The starting design is an antibody Fv modelled against a bacterial DUF4258 domain-containing protein.

Starting design: VH: EVQLVESGGGLVKPGGSLRLSCAASGFTFSDYWMHWVRQTPEKRLEWVATISRDGSSTYFPDSVKGRFTISRDNAKNSLYLQMNSLRAEDTAVYYCARLYFRRDKRLIYKLDVWGQGTTVTVSS VL: DIVMTQTPLSLSVTPGQPASISCKSSQRLSVDDINTYLNWYLQKPGQSPQLLIYYVSNRYSGVPDRFSGSGSGTDFTLKISRVEAEDVGVYYCMQNLQDPYTFGGGTKVEIK

Target: MNFIISAHAMQRSTERGIPREMIEEILSNPDKIIDDESGEDGQKVYQSLFTFSNEKTYLVQVFVNVSSEPLVVKTTYRTSKLNKYYES

Folding the sequences together gives this model.
């Protein structure tokens, strides 16, 4: 499966402490894939839980436009709000 | 024993091409991202290329983008660097290195095993 | 690009004495204290680089406990509590948060 990580998405990921290999690992083996609540058809969120060096577990989310070829990573987020996303 | 062995270095004129190889043994090659890192005569270390586990994603710094390509053959446990349009500033020792990634408890990213290096000299 | 600046450029140490190497990054290597993407390598004479420390302070397997790393934000330090002859070589810090991955210029450690 081919992905492009946009320059904007890479910049946002750096700002959020998410290196590109983490993005690629999430895309290749996500814990869950859900629909983007704010997105149109062809917008998906690839999700994985990671425990970081601060001993806290976060949901790392990769937002993908899957209607294109190659697929496009639009942005990434990291959140400690696990109950809302994990239960989906 | 985990081992990486580079080959294919040599003397080449500016504008020429060279293909480097890296033979892996002692581990499941297809489980690892692979990198090329070079060391200039001034002893500076520079990242040169990255390739994902299945070869579907590749990354390069601007200094070599469009001139270098990285590939892998997981069936042969081999990593390659094709270098085209070589310049004097590409003169370096080229190392292959594996990226250790561990996901199951704590995220760990590290270049933990490096090869011995192969020397590329670009000179008229 | 994230610039990694090491000081000193070289260090001459009496055997058994401590050594300290500084690495400063042009940008923070962590956000919200999750991971700090700073690593240290040693290149002994005639050898390829070998990993010493990852994520600021974690010693790689087989690295003696006389090596320790510390720091946060943009300022990082590698310390050798008692330098031995086998510690001679060039030490490099490296960041792997953002492309291009970048290395410091190196600090040569010698025995005097």
């Amino acid at each position: 499966m081919n992905f492009i990580i946009s320059a904007h998405a890479m910049q946002r990921s750096t700002e959020r402490g998410i290196p590109r290999e983490m993005i690629e690992e999430i895309l290749s083996n996500p814990d869950k894939i859900i629909d983007d609540e704010s997105g149109e058809d062809g917008q998906k969120v690839y999700q994985s839980l990671f425990t970081f060096s601060n001993e806290k577990t976060y949901l790392v989310q990769v937002f993908v436009n899957v209607s294109s070829e190659p697929l496009v990573v639009k942005t990434t987020y990291r959140t400690s709000k696990l109950n809302k996303y994990y239960e989906s | 024993e985990v081992q990486l062995v580079e080959s294919g270095g040599g003397l080449v004129k500016p504008g020429g091409s060279l293909r480097l190889s890296c033979a892996a043994s002692g581990f499941t090659f297809s489980d690892y991202w692979m990198h090329w890192v070079r060391q200039t005569p001034e002893k500076r270390l520079e990242w040169v290329a990255t390739i994902s586990r299945d070869g579907s994603s590749t990354y390069f710094p601007d200094s070599v983008k469009g001139r270098f390509t990285i590939s892998r053959d997981n069936a042969k446990n081999s990593l390659y660097l094709q270098m085209n349009s070589l310049r004097a500033e590409d003169t370096a020792v080229y190392y292959c290195a594996r990226l250790y990634f561990r996901r199951d408890k704590r995220l760990i990213y590290k270049l933990d095993v490096w090869g011995q290096g192969t020397t590329v000299t670009v000179s008229s | 690009d994230i610039v990694m600046t090491q000081t000193p450029l070289s260090l001459s140490v009496t055997p058994g004495q401590p050594a300290s190497i500084s690495c400063k990054s042009s940008q923070r290597l962590s956000v919200d204290d999750i991971n700090t993407y700073l690593n240290w390598y040693l290149q002994k004479p005639g050898q390829s680089p070998q990993l010493l420390i990852y994520y600021v302070s974690n010693r790689y397997s087989g690295v003696p406990d006389r090596f320790s790393g510390s720091g946060s934000g943009t300022d990082f330090t590698l310390k050798i509590s008692r330098v031995e002859a086998e510690d001679v070589g060039v030490y490099y810090c490296m960041q792997n948060l953002q492309d291009p991955y970048t290395f410091g210029g190196g600090t040569k450690v010698e025995i005097k």

Binder residues are marked HC (heavy chain) or LC (light chain) and numbered sequentially along each chain; unmarked residues are the target's. The heavy-chain loops and CDR-L3 gather around a charged helix bearing R20, E21, E24 and E25. CDR-L1 covers G17 and P19 and joins CDR-H3 around F52. All structures and outcomes here come from computation, with no laboratory measurement behind them.

The first step is LC V31D + LC D99Y. The valine rests against E15, R16 and G17, and the aspartate at LC 99 forms a salt bridge with R20. According to the prediction, the pair makes the binder better at holding the target, so it becomes the baseline. LC D31 makes a backbone hydrogen bond with E15, while LC Y99 lies against R20 and E21 and hydrogen-bonds to E21. Spanning both helix residues may outweigh the lost salt bridge, though either change could be responsible.

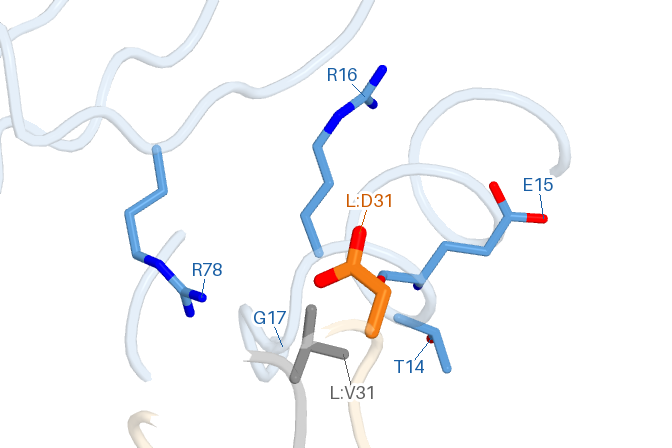
LC V31D beside T14, E15, R16, G17 and R78, with the old side chain gray, the new one orange and target residues blue. Dashes in these pictures mark polar contacts in a single prediction; the description keeps to bonds found in a majority of the models.

Next, LC L97Y replaces a CDR-L3 leucine that sits against T14 and G17. The change is predicted to hurt binding badly and is dropped. No reliable pose emerges, so contacts cannot explain the loss. A tyrosine may simply be too large so near the target's backbone.

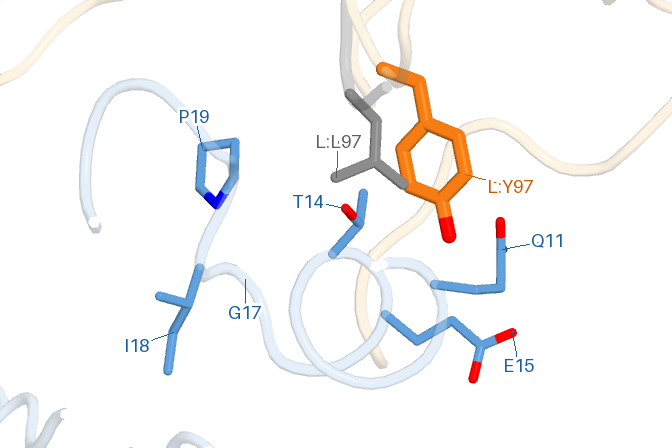
LC L97Y with target residues Q11, T14, E15, G17, I18 and P19.

HC W33V + HC Y59W alters two aromatics facing the helix. The CDR-H1 tryptophan touches E21 and E24 and hydrogen-bonds to E25; the CDR-H2 tyrosine touches R20 and hydrogen-bonds to E24. In the prediction, this binder falls far short of the baseline. Its placement is uncertain, and neither the lost ring nor the enlarged one can be singled out.

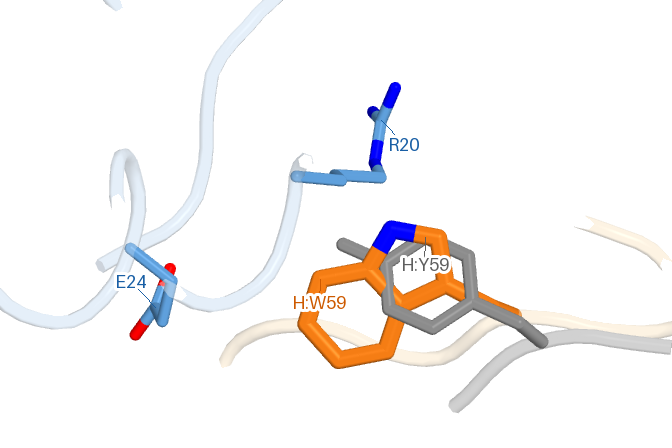
HC Y59W with target residues R20 and E24.

HC Y109F removes the hydroxyl from a CDR-H3 tyrosine that contacts P19 and hydrogen-bonds to E21. The modelled binder holds the target better, and the change joins the baseline. Phenylalanine still lies against P19 and E21, which suggests that the ring matters here and the hydrogen bond does not repay the cost of taking a hydroxyl out of water.

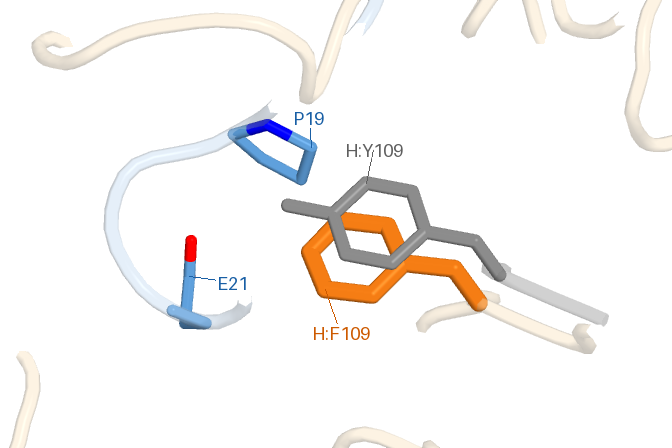
HC Y109F with target residues P19 and E21.

LC N35V + LC Y99R replaces a CDR-L1 asparagine that touches F52 and hydrogen-bonds to S53, along with the tyrosine over R20 and E21. Computed binding suffers greatly, and the baseline stands. There is no dependable structure to inspect, but valine cannot make side-chain hydrogen bonds, and arginine would bring positive charge near R20.

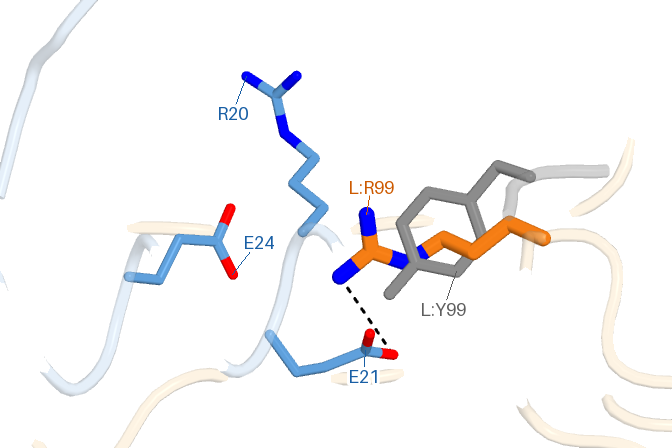
LC Y99R with target residues R20, E21 and E24.

In HC R106P + LC S30G, the CDR-H3 arginine leans on F52 and S53, while the CDR-L1 serine only grazes T14, E15 and G17. This binder is predicted to outperform the baseline, and both changes are kept. Proline retains the arginine's contacts and glycine stays peripheral. HC K105 now reaches T51 and LC D33 gains a backbone hydrogen bond to N54, although LC D32 loses its salt bridge to R78. Proline restricts a backbone and glycine frees it, so the benefit may lie in loop shape.

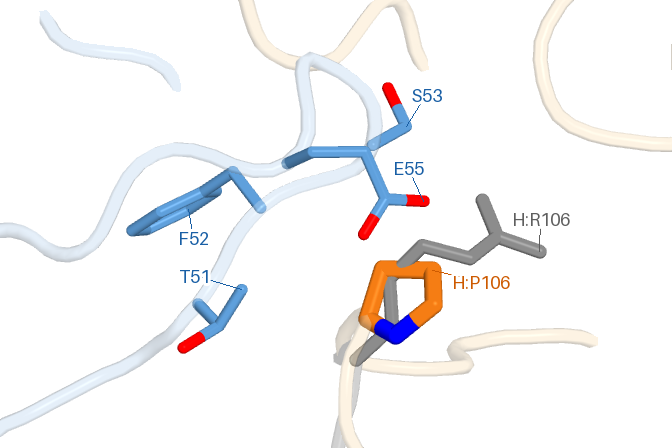
HC R106P with target residues T51, F52, S53 and E55.

HC F101T + HC F109K exchanges two CDR-H3 rings, the first on E21, M22 and E25, the second on P19 and E21. By the prediction, the binder becomes far worse at holding the target. Lysine gains a salt bridge with E21, but threonine only brushes E25, and HC R103 lets go of L49 and F50. The charge pair apparently cannot make up for the missing aromatic surface.

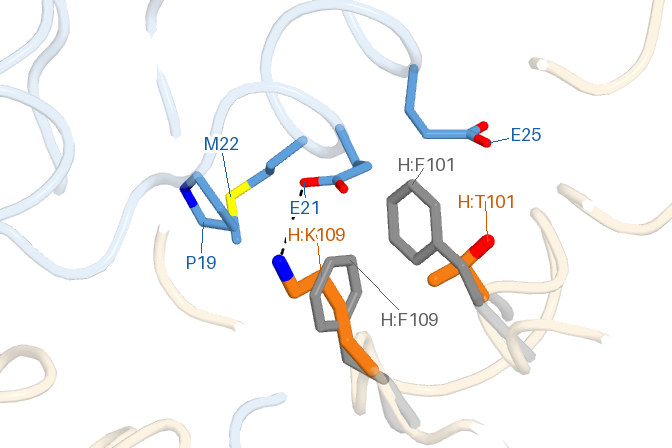
HC F109K and HC F101T with target residues P19, E21, M22 and E25.

HC W33R + LC Y99K puts positive charges in place of the tryptophan on E21 and E24 and the tyrosine on R20 and E21. The pair sharply hurts predicted binding. Both new residues form salt bridges with E21 and E24, and the arginine adds E25. However, the lysine sits close to R20, and HC S57 and HC Y59 lose their hydrogen bonds to E24. Repulsion and the loss of existing contacts probably cost more than the bridges return.

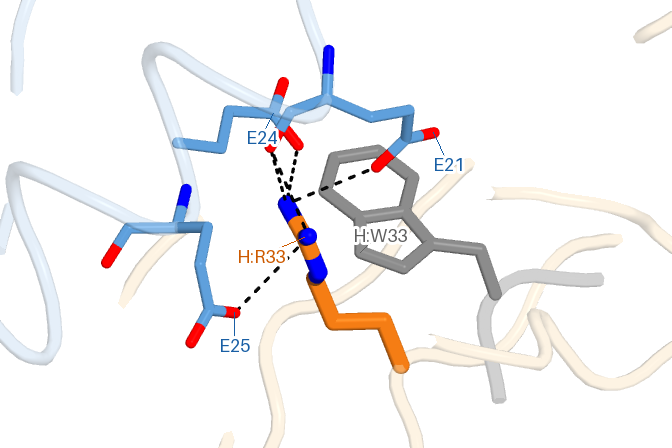
HC W33R with target residues E21, E24 and E25.

LC N35F + LC Y99R revisits the asparagine bonded to S53 and the tyrosine bonded to E21. The design is computed to underperform the baseline by a wide margin. Phenylalanine touches F52 and S53 without the hydrogen bonds, while arginine pairs with E21 but lies near the like-charged R20. Either could account for the loss.

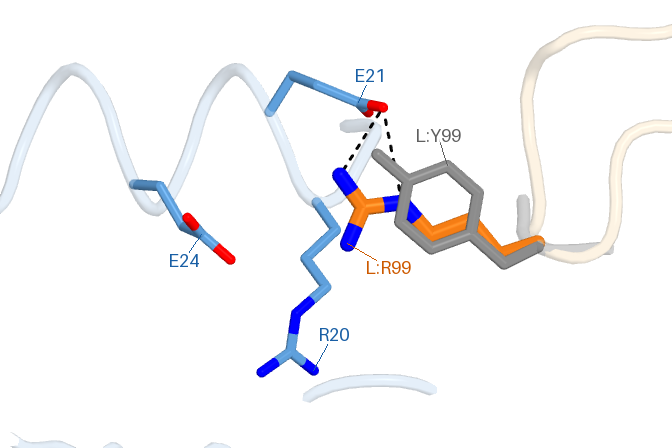
LC Y99R beside R20, E21 and E24 of the target.

HC F101R + LC Q27N changes the ring over E21, M22 and E25 and a CDR-L1 glutamine that scarcely reaches T14. The predicted hold on the target is much weaker. Arginine keeps only the contact with E25, asparagine has no consistent partner, and HC R103 loses L49, F50 and the target's D31. Both replacements of HC F101 coincide with losses at HC R103, so the ring may help position the loop.

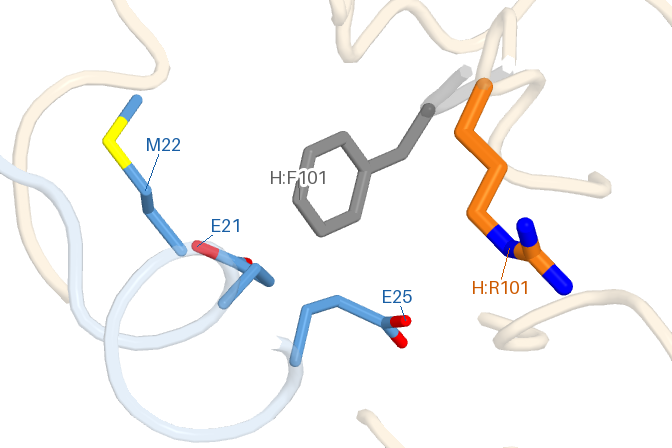
HC F101R with target residues E21, M22 and E25.

HC F109N, on its own, swaps the ring on P19 and E21 for a small amide. This hurts modelled binding and is not kept. Asparagine makes only glancing contact with both residues, and LC Y99 no longer rests against E21. The result supports the idea that this site prefers a broad nonpolar face.

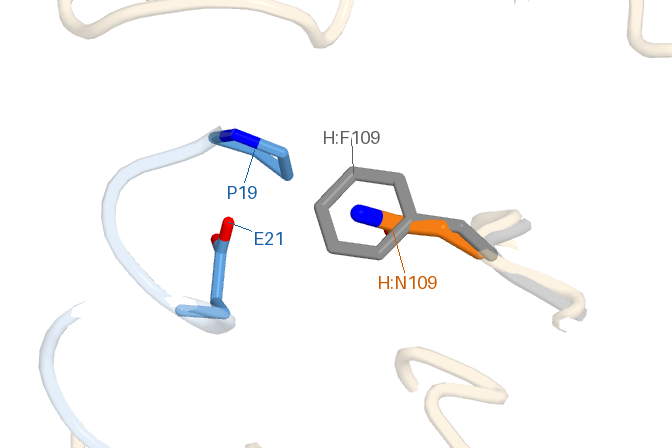
HC F109N with target residues P19 and E21.

HC S52V + HC P106E replaces a CDR-H2 serine just within reach of E24 and the proline on F52 and S53. The binder is predicted to underperform the baseline. Valine settles against E24, but glutamate only skims T51, F52 and S53, and HC F101 loses E21 and M22. A less well seated CDR-H3 is a plausible cause, though the two changes are not separated.

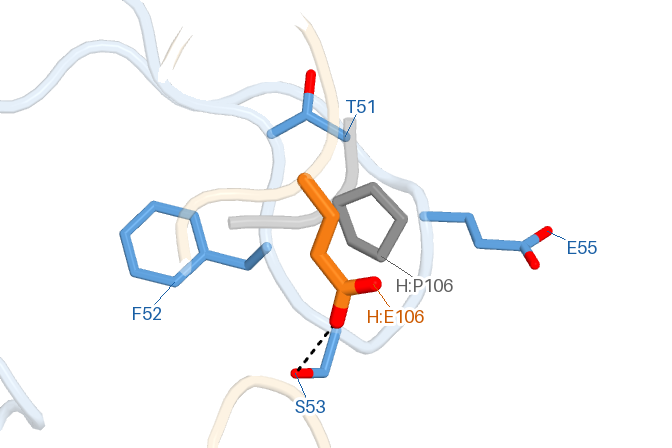
HC P106E with target residues T51, F52, S53 and E55.

HC F109Y + LC Y99R returns the hydroxyl to the ring on P19 and E21 and replaces the tyrosine on R20 and E21. According to the prediction, the binder holds the target far less well. HC Y109 hydrogen-bonds to E21 again, and LC R99 forms salt bridges with E21 and E24, while HC S57 loses its bond to E24. The hydroxyl alone made a smaller difference earlier, so the arginine probably contributes to this drop.

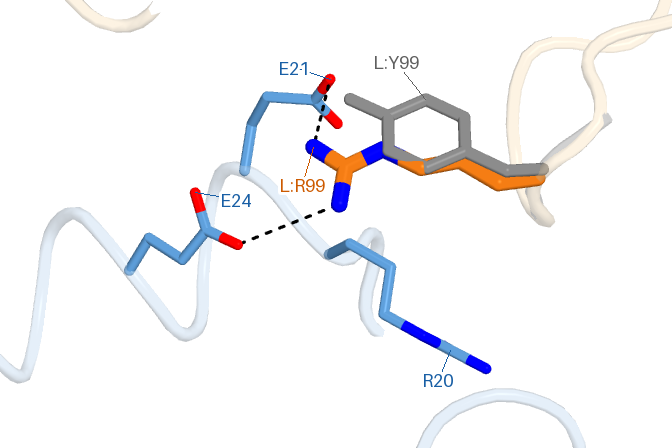
LC Y99R shown with the target's R20, E21 and E24.

HC S52R + LC D33E changes the serine at the edge of E24 and a CDR-L1 aspartate whose backbone bonds to N54. The pair neither helps nor hurts predicted binding appreciably, so the baseline stays. Glutamate preserves the backbone bond, and arginine adds salt bridges with E24 and E25 and a hydrogen bond to S28. These contacts do not explain the flat result; perhaps ordering and dehydrating a long charged side chain cancels the gain.

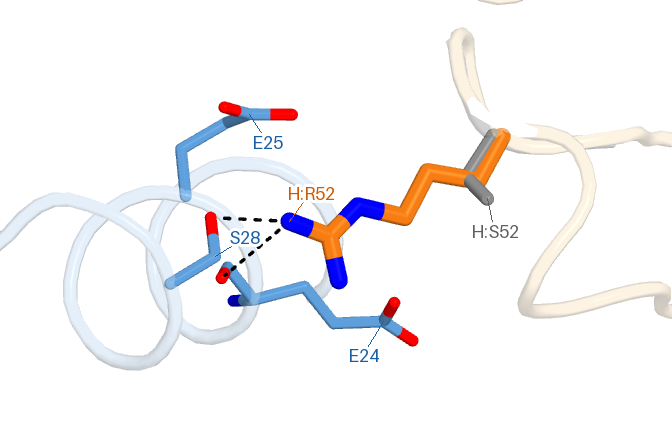
HC S52R with target residues E24, E25 and S28.

LC I34W + LC Y37N alters CDR-L1, where the isoleucine meets F52, Y58 and R78, and the tyrosine covers G17 and P19 and hydrogen-bonds to the G17 backbone. Predicted performance is far below the baseline. Tryptophan keeps those three partners and adds G17 and M22, but asparagine hardly reaches G17 or P19, and LC D33 and LC Y55 lose their contacts with N54 and S53, respectively. The missing tyrosine, a loop displaced by extra bulk, or both may be responsible.

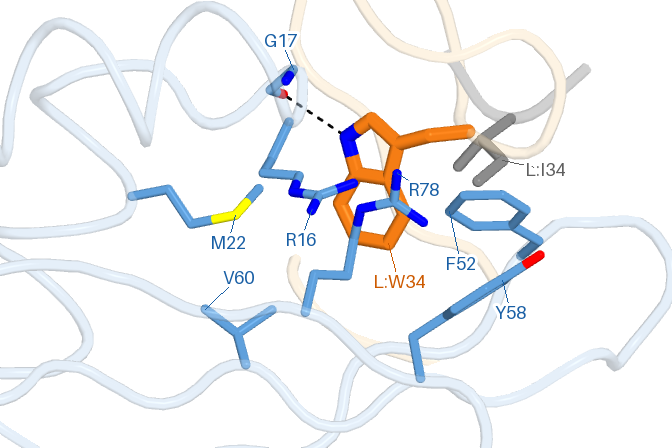
LC I34W with target residues R16, G17, M22, F52, Y58, V60 and R78.

The best design overall carries HC R106P + HC Y109F + LC S30G + LC V31D + LC D99Y. It is predicted to bind far better than the start, with a confidently modelled interface in which LC D31 forms a salt bridge with R78.

Final design: VH: EVQLVESGGGLVKPGGSLRLSCAASGFTFSDYWMHWVRQTPEKRLEWVATISRDGSSTYFPDSVKGRFTISRDNAKNSLYLQMNSLRAEDTAVYYCARLYFRRDKPLIFKLDVWGQGTTVTVSS VL: DIVMTQTPLSLSVTPGQPASISCKSSQRLGDDDINTYLNWYLQKPGQSPQLLIYYVSNRYSGVPDRFSGSGSGTDFTLKISRVEAEDVGVYYCMQNLQYPYTFGGGTKVEIK

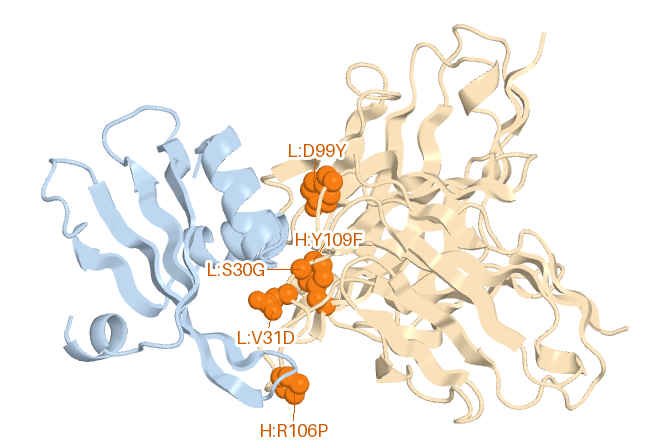
The whole final complex, with the target pale blue, the binder pale orange and side chains that differ from the start as orange spheres.

For this target, the predictions favor aromatic side chains over the charged helix and neighboring P19: tryptophan at HC 33, tyrosine at HC 59 and LC 99, and phenylalanine at HC 101 and HC 109. Around T14 and G17 they favor leucine at LC 97 and tyrosine at LC 37. The patch around F52 and S53 suits proline at HC 106, isoleucine at LC 34 and a hydrogen-bonding asparagine at LC 35. The favored design also pairs LC D31 with R78, HC R53 with E25, and HC R103 with the target's D31. Only the preferences at HC 109 and LC 97 rest on single changes, so the others are less certain.

The predictions argue against trading the helix-facing rings for lysine or arginine, especially at LC 99 beside R20, however inviting the glutamates look. They also discourage shrinking those rings, putting tyrosine at LC 97, or giving up the hydrogen bonds to S53 and G17. Extra salt bridges to the helix bring no predicted gain in these designs, so preserving its aromatic cover comes first.